The starting design is a 72-residue helical minibinder that lays its second helix across strands and adjoining loops of the bacterial Frizzy aggregation protein FrzB, while its first helix touches the edge of the site. All structures and binding effects here come from a computer model, not from measurement.

Target sequence: MDLLFFDIGATLYGTDASQVLRIDRALPEDLTLAELGLPHRGNRAIVFDTPEGEAHLKVDAVHGVRSIPVNSLRRMPPTAGAAAYAVGVCLEEARTVLLIDLVETARTQGRH

Starting binder sequence: GESVEQLVKRVAKLLNEPPDKDGVYGLIYEVHMLQVEAEKAEANGSKKERKKTKKKVKRELKKYIKKVKKYL

Computed backbone of the complex, before any changes:
Amino acid sequence: MDLLFFDIGATLYGTDASQVLRIDRALPEDLTLAELGLPHRGNRAIVFDTPEGEAHLKVDAVHGVRSIPVNSLRRMPPTAGAAAYAVGVCLEEARTVLLIDLVETARTQGRH
Amino acid sequence: GESVEQLVKRVAKLLNEPPDKDGVYGLIYEVHMLQVEAEKAEANGSKKERKKTKKKVKRELKKYIKKVKKYL
């Protein structure tokens, strides 16, 4: 599975690269992952498709796409109480990674 | 002592070495969110709140290191 890796603050996230259209400059109205409570201070945004059109998620850094074995990805335990867009976890070079469903971020963080 | 970042790296390294266990993957999320908690306090907290939160996060990460070392 191809994952796009990115930072918010000093923490690492991944998402399905097949949903990503491009990386663009961040705009003030772009989505953030508000439940984290972190400032989103970067000038980049992940642009992705939703059923309602294109959406933009503001991120602090983009590291690129890597192919990750599907059996190394783990579903978010239902008892974790994680935000709806946080759908799984994995490890990348001794860092914890939170896997993000981009479409779900648009549904939970956005206004149409 | 160790910083929050150094403790997170120790937990992540331990989680990567042992064979897969379902309970271990729940810890990945918890470790990730502890790091977020410390960073949130750094960004928004008073000096007292930042110190208190770092102490709490370090204590929890040390507990997770012990828990993972008991793994199979």
């Amino acid at each position: 599975m191809d994952l796009l890796f990115f930072d918010i603050g000093a923490t690492l996230y991944g998402t399905d690269a097949s949903q990503v259209l491009r990386i663009d400059r961040a705009l003030p109205e772009d989505l953030t992952l508000a439940e984290l409570g972190l400032p989103h201070r970067g000038n980049r945004a992940i642009v992705f498709d939703t059923p309602e059109g294109e959406a933009h998620l503001k991120v602090d850094a983009v590291h690129g796409v890597r192919s990750i074995p599907v059996n190394s990805l783990r579903r978010m335990p239902p008892t974790a109480g994680a935000a709806a867009y946080a759908v799984g976890v994995c490890l990348e070079e001794a860092r914890t990674v939170l896997l993000i469903d981009l479409v779900e971020t648009a549904r939970t963080q956005g206004r149409h | 002592g160790e910083s929050v970042e150094q403790l997170v790296k120790r937990v992540a390294k331990l989680l990567n070495e042992p064979p897969d266990k379902d309970g271990v993957y729940g810890l990945i999320y918890e470790v990730h969110m502890l790091q977020v908690e410390a960073e949130k306090a750094e960004a928004n907290g008073s000096k007292k709140e930042r110190k208190k939160t770092k102490k709490k996060v370090k204590r929890e990460l040390k507990k997770y290191i012990k828990k993972v070392k008991k793994y199979l």

Each candidate mutates the parent, meaning the best binder so far.

What happens with Y to A at position 25, where the tyrosine hydrogen-bonds to target R74?

Prediction: Binding is about unchanged, and the parent stays. A25 touches target R74 and P77 without the hydrogen bond, which suggests that bond is dispensable.

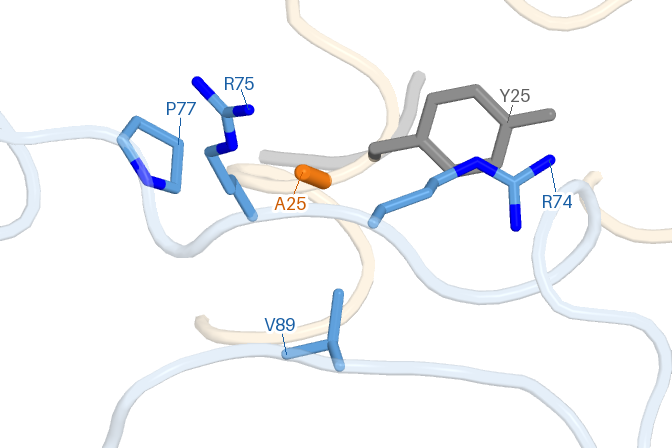
Y to A at position 25 near target R74 and P77, with the old side chain gray, the new one orange and target residues blue. Throughout, dashed lines are the polar contacts of just the one model drawn; the text counts only contacts that most of the models share.

What about N to E at position 16, where the asparagine grazes target L91?

Prediction: The calculation favors this candidate, which becomes the parent. E16 rests against target L91 and hydrogen-bonds to the A94 backbone, probably thanks to its longer reach.

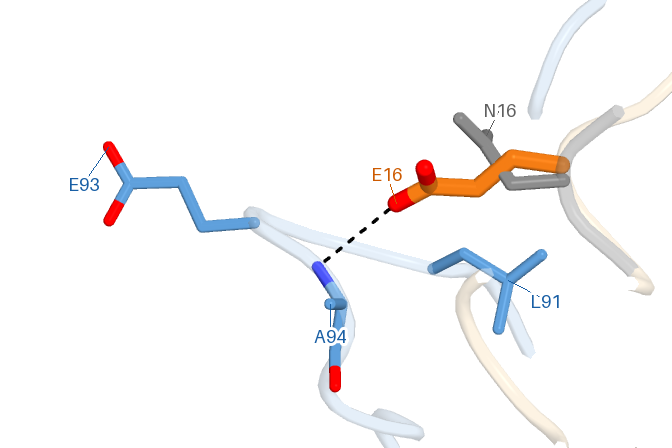
N to E at position 16 beside target L91, E93 and A94.

What if E to Q at position 17, Y to A at 25, E to A at 39 and K to R at 62 are combined? Y25 contacts target R74, and E39 meets target G9, A10 and L38; the others make no lasting contact.

Prediction: A loss is predicted, so the parent stays. A25 touches target R74 and P77, while A39 loses a hydrogen bond to the target's A10 backbone. Binder H32 also loses its bond to the target's T96 backbone. No single mutation can be blamed.

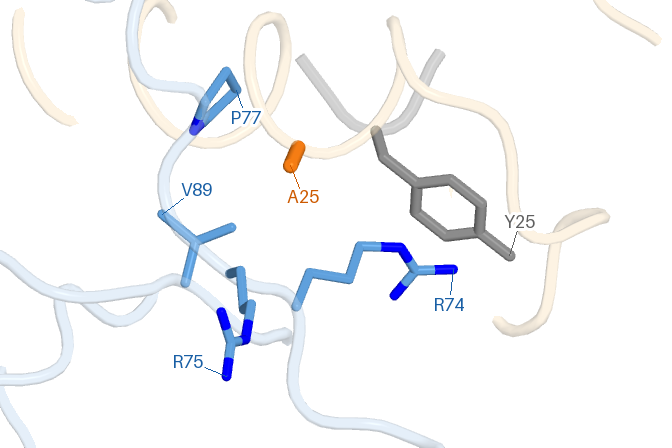
Y to A at position 25 among target R74, R75, P77 and V89.

How do L to M at position 15 and P to V at 18 fare? L15 brushes target L91, and P18 sits in a loop outside the interface.

Prediction: The pair is expected to boost binding, and both carry forward. M15 settles against target L91, while V18 stays clear. Flexible methionine may fit this hydrophobic spot better, though the loop mutation could also contribute.

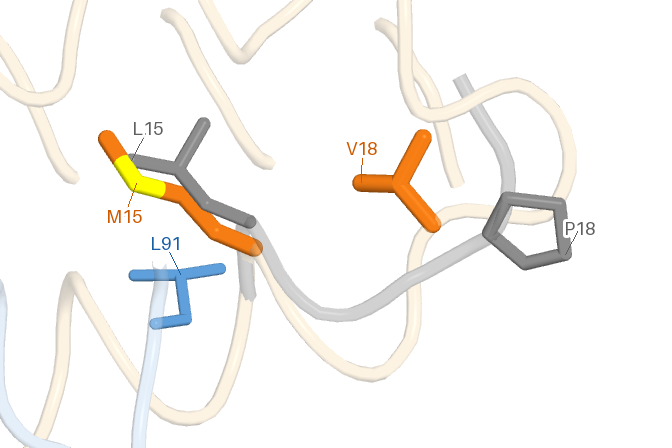
L to M at position 15 and P to V at 18, with target L91.

What follows from A to N at position 12, I to M at 28, H to F at 32 and E to K at 39? A12 touches target A94 and R95, and I28 touches target V89 through L91 and T96. H32 hydrogen-bonds to target Y13 and T96, and E39 to target A10.

Prediction: The calculation strongly disfavors the set, and it is dropped. The binder cannot be placed reliably, so its contacts are unknown. Phenylalanine's inability to make histidine's side-chain hydrogen bonds is one possible cause.

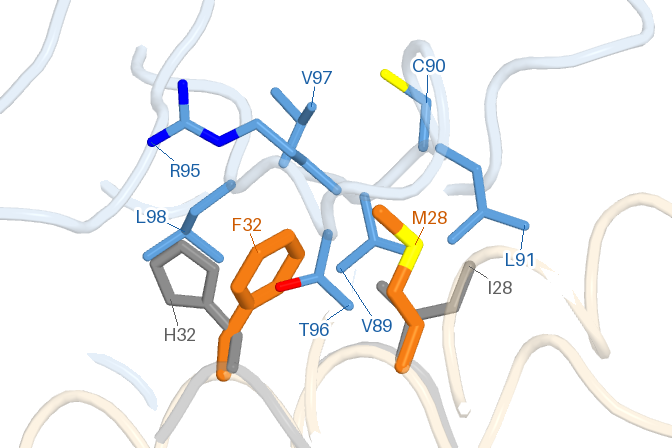
H to F at position 32 and I to M at 28, overlaid on the parent's pose near target V89, L91 and T96.

Does E to K at position 17, which has no stable target contact, matter?

Prediction: The calculation is indifferent, and the parent stays. K17 also lacks a partner, which probably explains why charge reversal is tolerated.

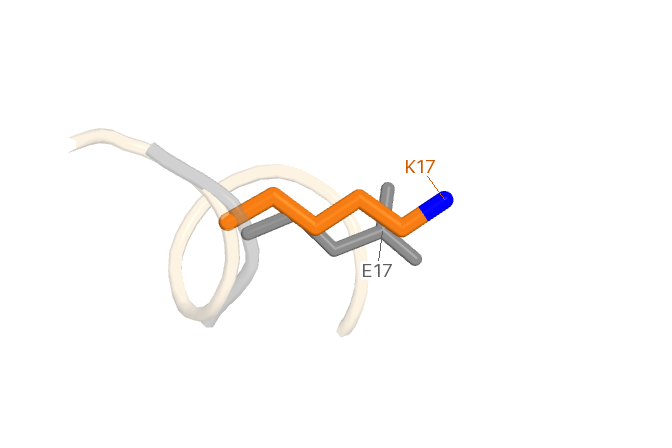
E to K at position 17, with no target residue close enough to show.

What about V to E at position 36 with K to E at 40? V36 lies against target T11 and L38, and K40 against target G37.

Prediction: A large predicted loss rules the pair out. E36 hydrogen-bonds to target Y13 while binder H32 loses that partner, and E40 only skims target L36. A charge in place of valine may disrupt H32's surroundings.

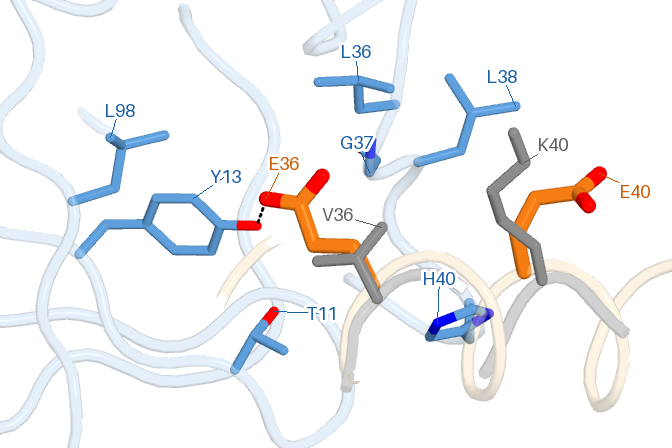
V to E at position 36 and K to E at 40 near target T11, Y13 and L36.

What does E to N at position 39 do, given that E39 hydrogen-bonds to the target's A10 backbone?

Prediction: Little changes, and the parent is retained. N39 only brushes target G9, A10 and T11, so that bond appears to add little.

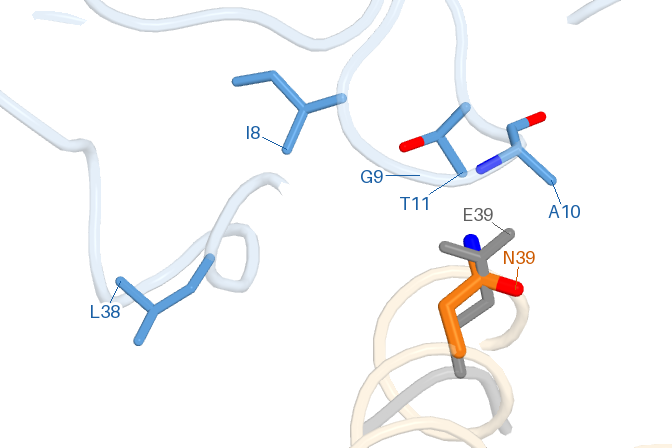
E to N at position 39 beside target G9, A10 and T11.

How about A to Y at position 12 with H to N at 32? A12 touches target A94 and R95, while H32 nestles among target T11, Y13 and T96 through L98.

Prediction: The pair is predicted to diminish binding sharply and is discarded. Y12 meets target R95 and T96, N32 keeps only target T11, and binder M15 and E16 leave target L91. Asparagine may be too short to bridge the strands, and tyrosine may push the first helix away.

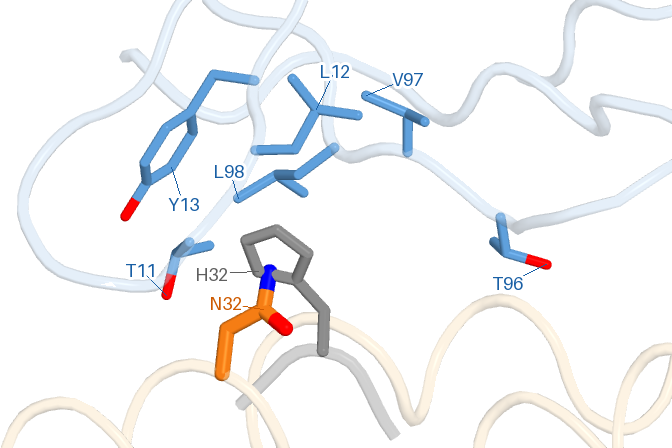
H to N at position 32 among target T11, Y13 and T96.

What comes of K to L at position 9 and K to Y at 13? K9 rests on target A94, which K13 grazes.

Prediction: The calculation disfavors them, and both lysines stay. Each replacement makes only slight contact with target A94, and binder M33 and V36 lose contact with target L36 and L38, respectively, perhaps through a shift in pose.

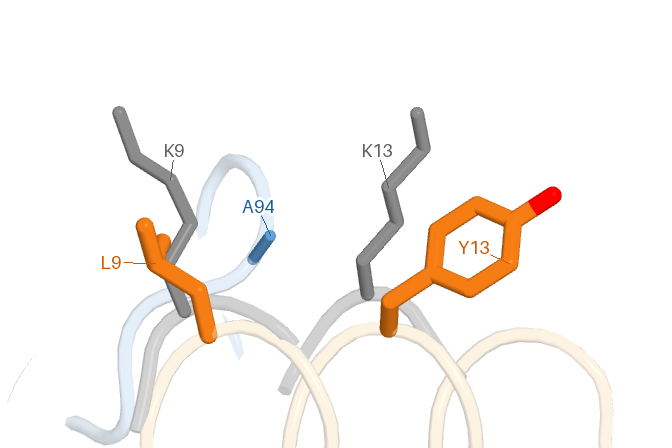
K to L at position 9 and K to Y at 13 around target A94.

What if E to Q at position 17, P to E at 19, Y to A at 25 and G to L at 26 come together? Of these, only Y25 steadily contacts the target, at S72, R74 and L91.

Prediction: A predicted gain makes this the parent. L26 reaches target P77 and A80, A25 touches target R74 and P77, and Q17 and E19 remain outside the interface. Leucine's added nonpolar contact is a plausible cause, though it is not tested alone.

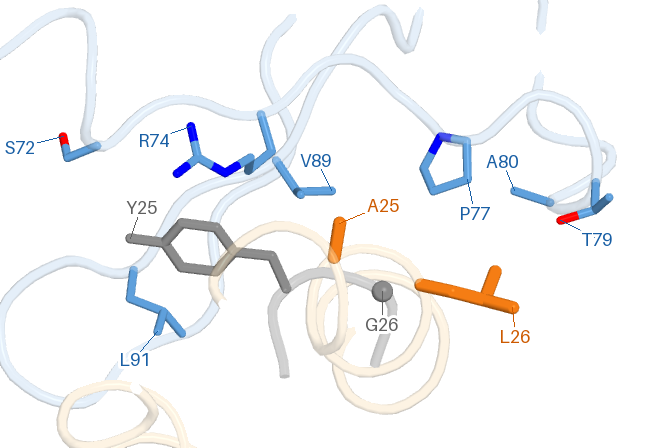
Y to A at position 25 and G to L at 26 near target R74, P77 and A80.

What about Q to R at position 35, which leans on target T11?

Prediction: Binding holds about level, and the parent stays. R35 touches the same threonine, apparently finding no partner for its charge.

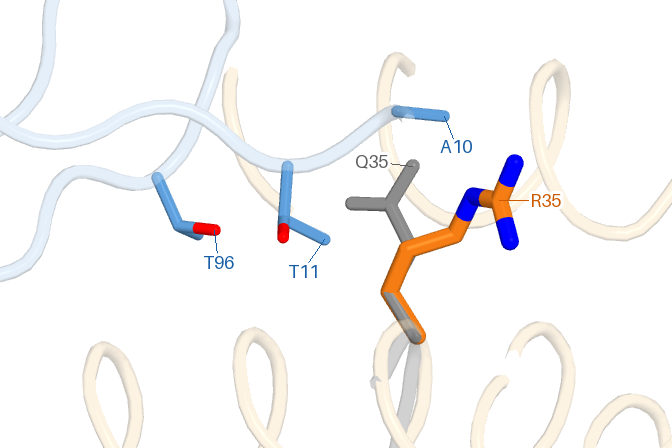
Q to R at position 35 near target A10, T11 and T96.

How do V to A at position 8 and Y to D at 64 fare? V8 skims target A94, and Y64 has no regular target contact.

Prediction: Neither gain nor loss emerges, and neither mutation is kept. A8 and D64 make no lasting target contact, suggesting both are peripheral.

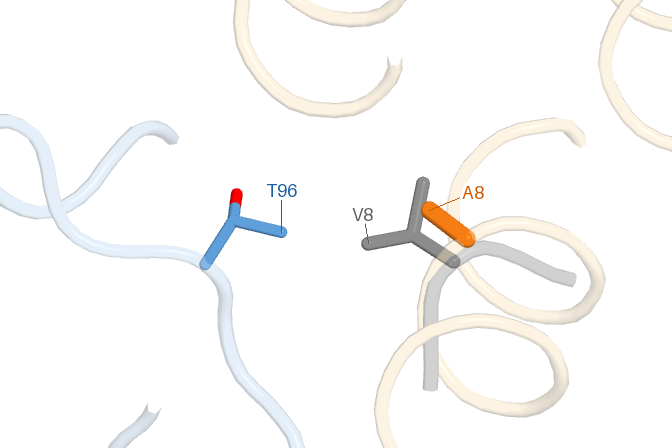
V to A at position 8, with target T96.

What does I to M at position 28 do, where isoleucine covers target V89, L91 and T96?

Prediction: The result is roughly a tie, so isoleucine stays. M28 covers target V89, C90 and L91, a patch that seems to accept either hydrophobic side chain.

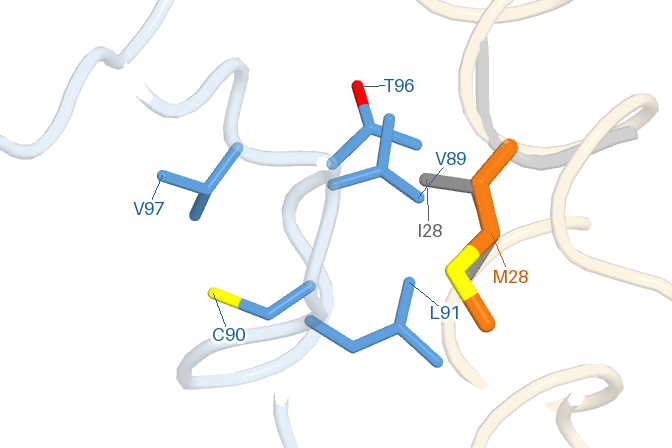
I to M at position 28 beside target V89, C90 and L91.

What follows from A to K at position 12, E to R at 39, K to A at 40 and A to S at 43? A12 touches target A94 and R95, E39 target A10 and L38, K40 target G37 and L38, and A43 target P39.

Prediction: The candidate is heavily disfavored and set aside. K12 hydrogen-bonds to target T96 and R39 to target A10 and T11, while A40 and S43 retain target G37 and P39. However, the first helix loses contacts with target A94 and L91, possibly crowded away by lysine.

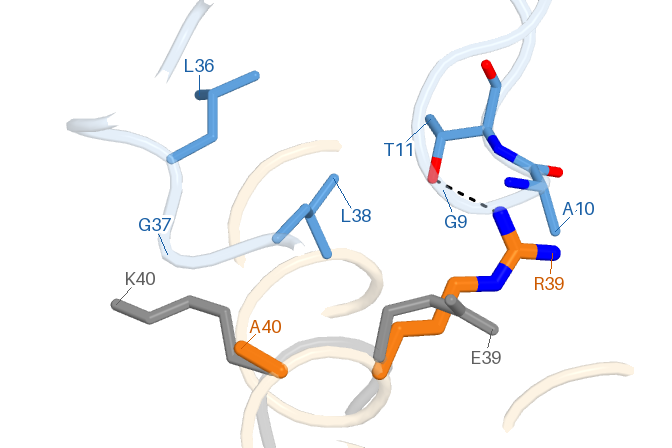
E to R at position 39 and K to A at 40 near target A10, T11 and G37.

What about K to R at position 9, A to L at 12, E to K at 16 and E to Y at 39? K9, A12 and E16 engage the target around L91, A94 and R95, and E39 touches target A10 and L38.

Prediction: Binding is expected to diminish greatly, so the parent stays. L12 keeps alanine's partners and Y39 meets target G9 and L38, but R9 disengages and K16 lacks the hydrogen bond to target A94. A loosened first helix may be responsible.

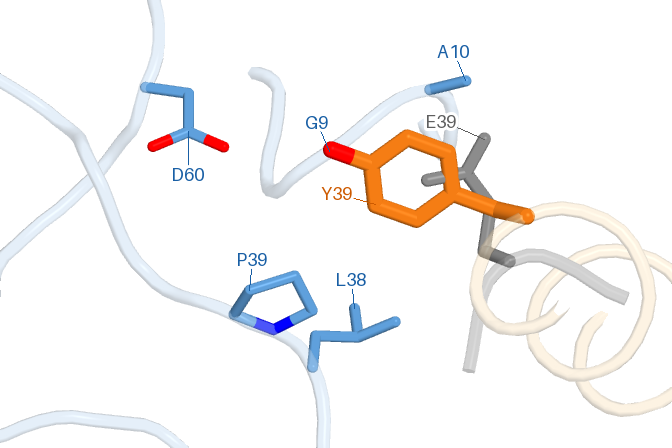
E to Y at position 39 near target G9, A10 and L38.

What happens with K to L at position 9, D to Q at 22, V to Y at 36 and K to R at 40? K9 touches target A94, D22 forms a salt bridge with target R74, and V36 and K40 together cover target T11, G37 and L38.

Prediction: The predicted loss is large, and the parent stands. L9 hardly reaches the target, Q22 forfeits the salt bridge, and R40 keeps target L38. Y36 hydrogen-bonds to the target backbone at L36 and G37, while binder H32 loses its bond to target Y13. Both tyrosine's bulk and the missing charge pair may contribute.

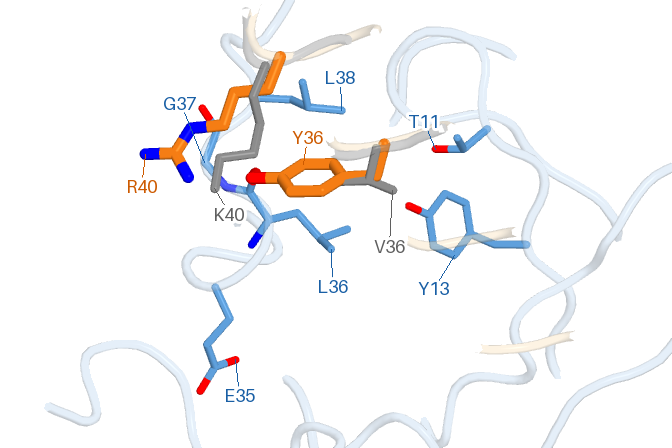
V to Y at position 36 and K to R at 40 near target Y13, L36, G37 and L38.

The best design carries M15, E16, Q17, V18, E19, A25 and L26. It has a confidently modelled interface and is predicted to bind far better than the start.

Final binder sequence: GESVEQLVKRVAKLMEQVEDKDGVALLIYEVHMLQVEAEKAEANGSKKERKKTKKKVKRELKKYIKKVKKYL

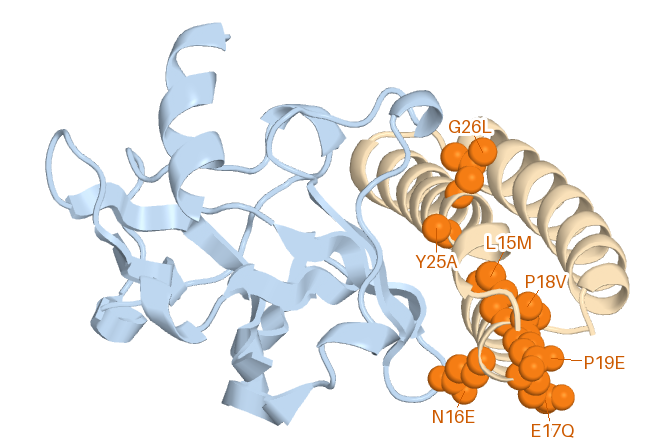
The final complex, with the target pale blue, the binder pale orange and mutated side chains as orange spheres.

What does FrzB want from a binder? The predictions favor a central H32 that hydrogen-bonds to target Y13 and T96, with a compact nonpolar V36 nearby. Hydrophobic contacts extend the site: M15 on target L91, isoleucine or methionine at 28 on target V89 and L91, L26 on target P77 and A80, and the unmutated Y29 on target M76 and L98. The favored design also keeps a small A12, flanked by K9 and K13, with E16 reaching the target's A94 backbone and D22 paired with target R74.

Binder positions 17, 25, 35 and 39 tolerate the single mutations tried. The predictions argue against enlarging position 12, replacing H32, or putting an acidic or bulky residue at 36, although each warning rests on candidates with several mutations.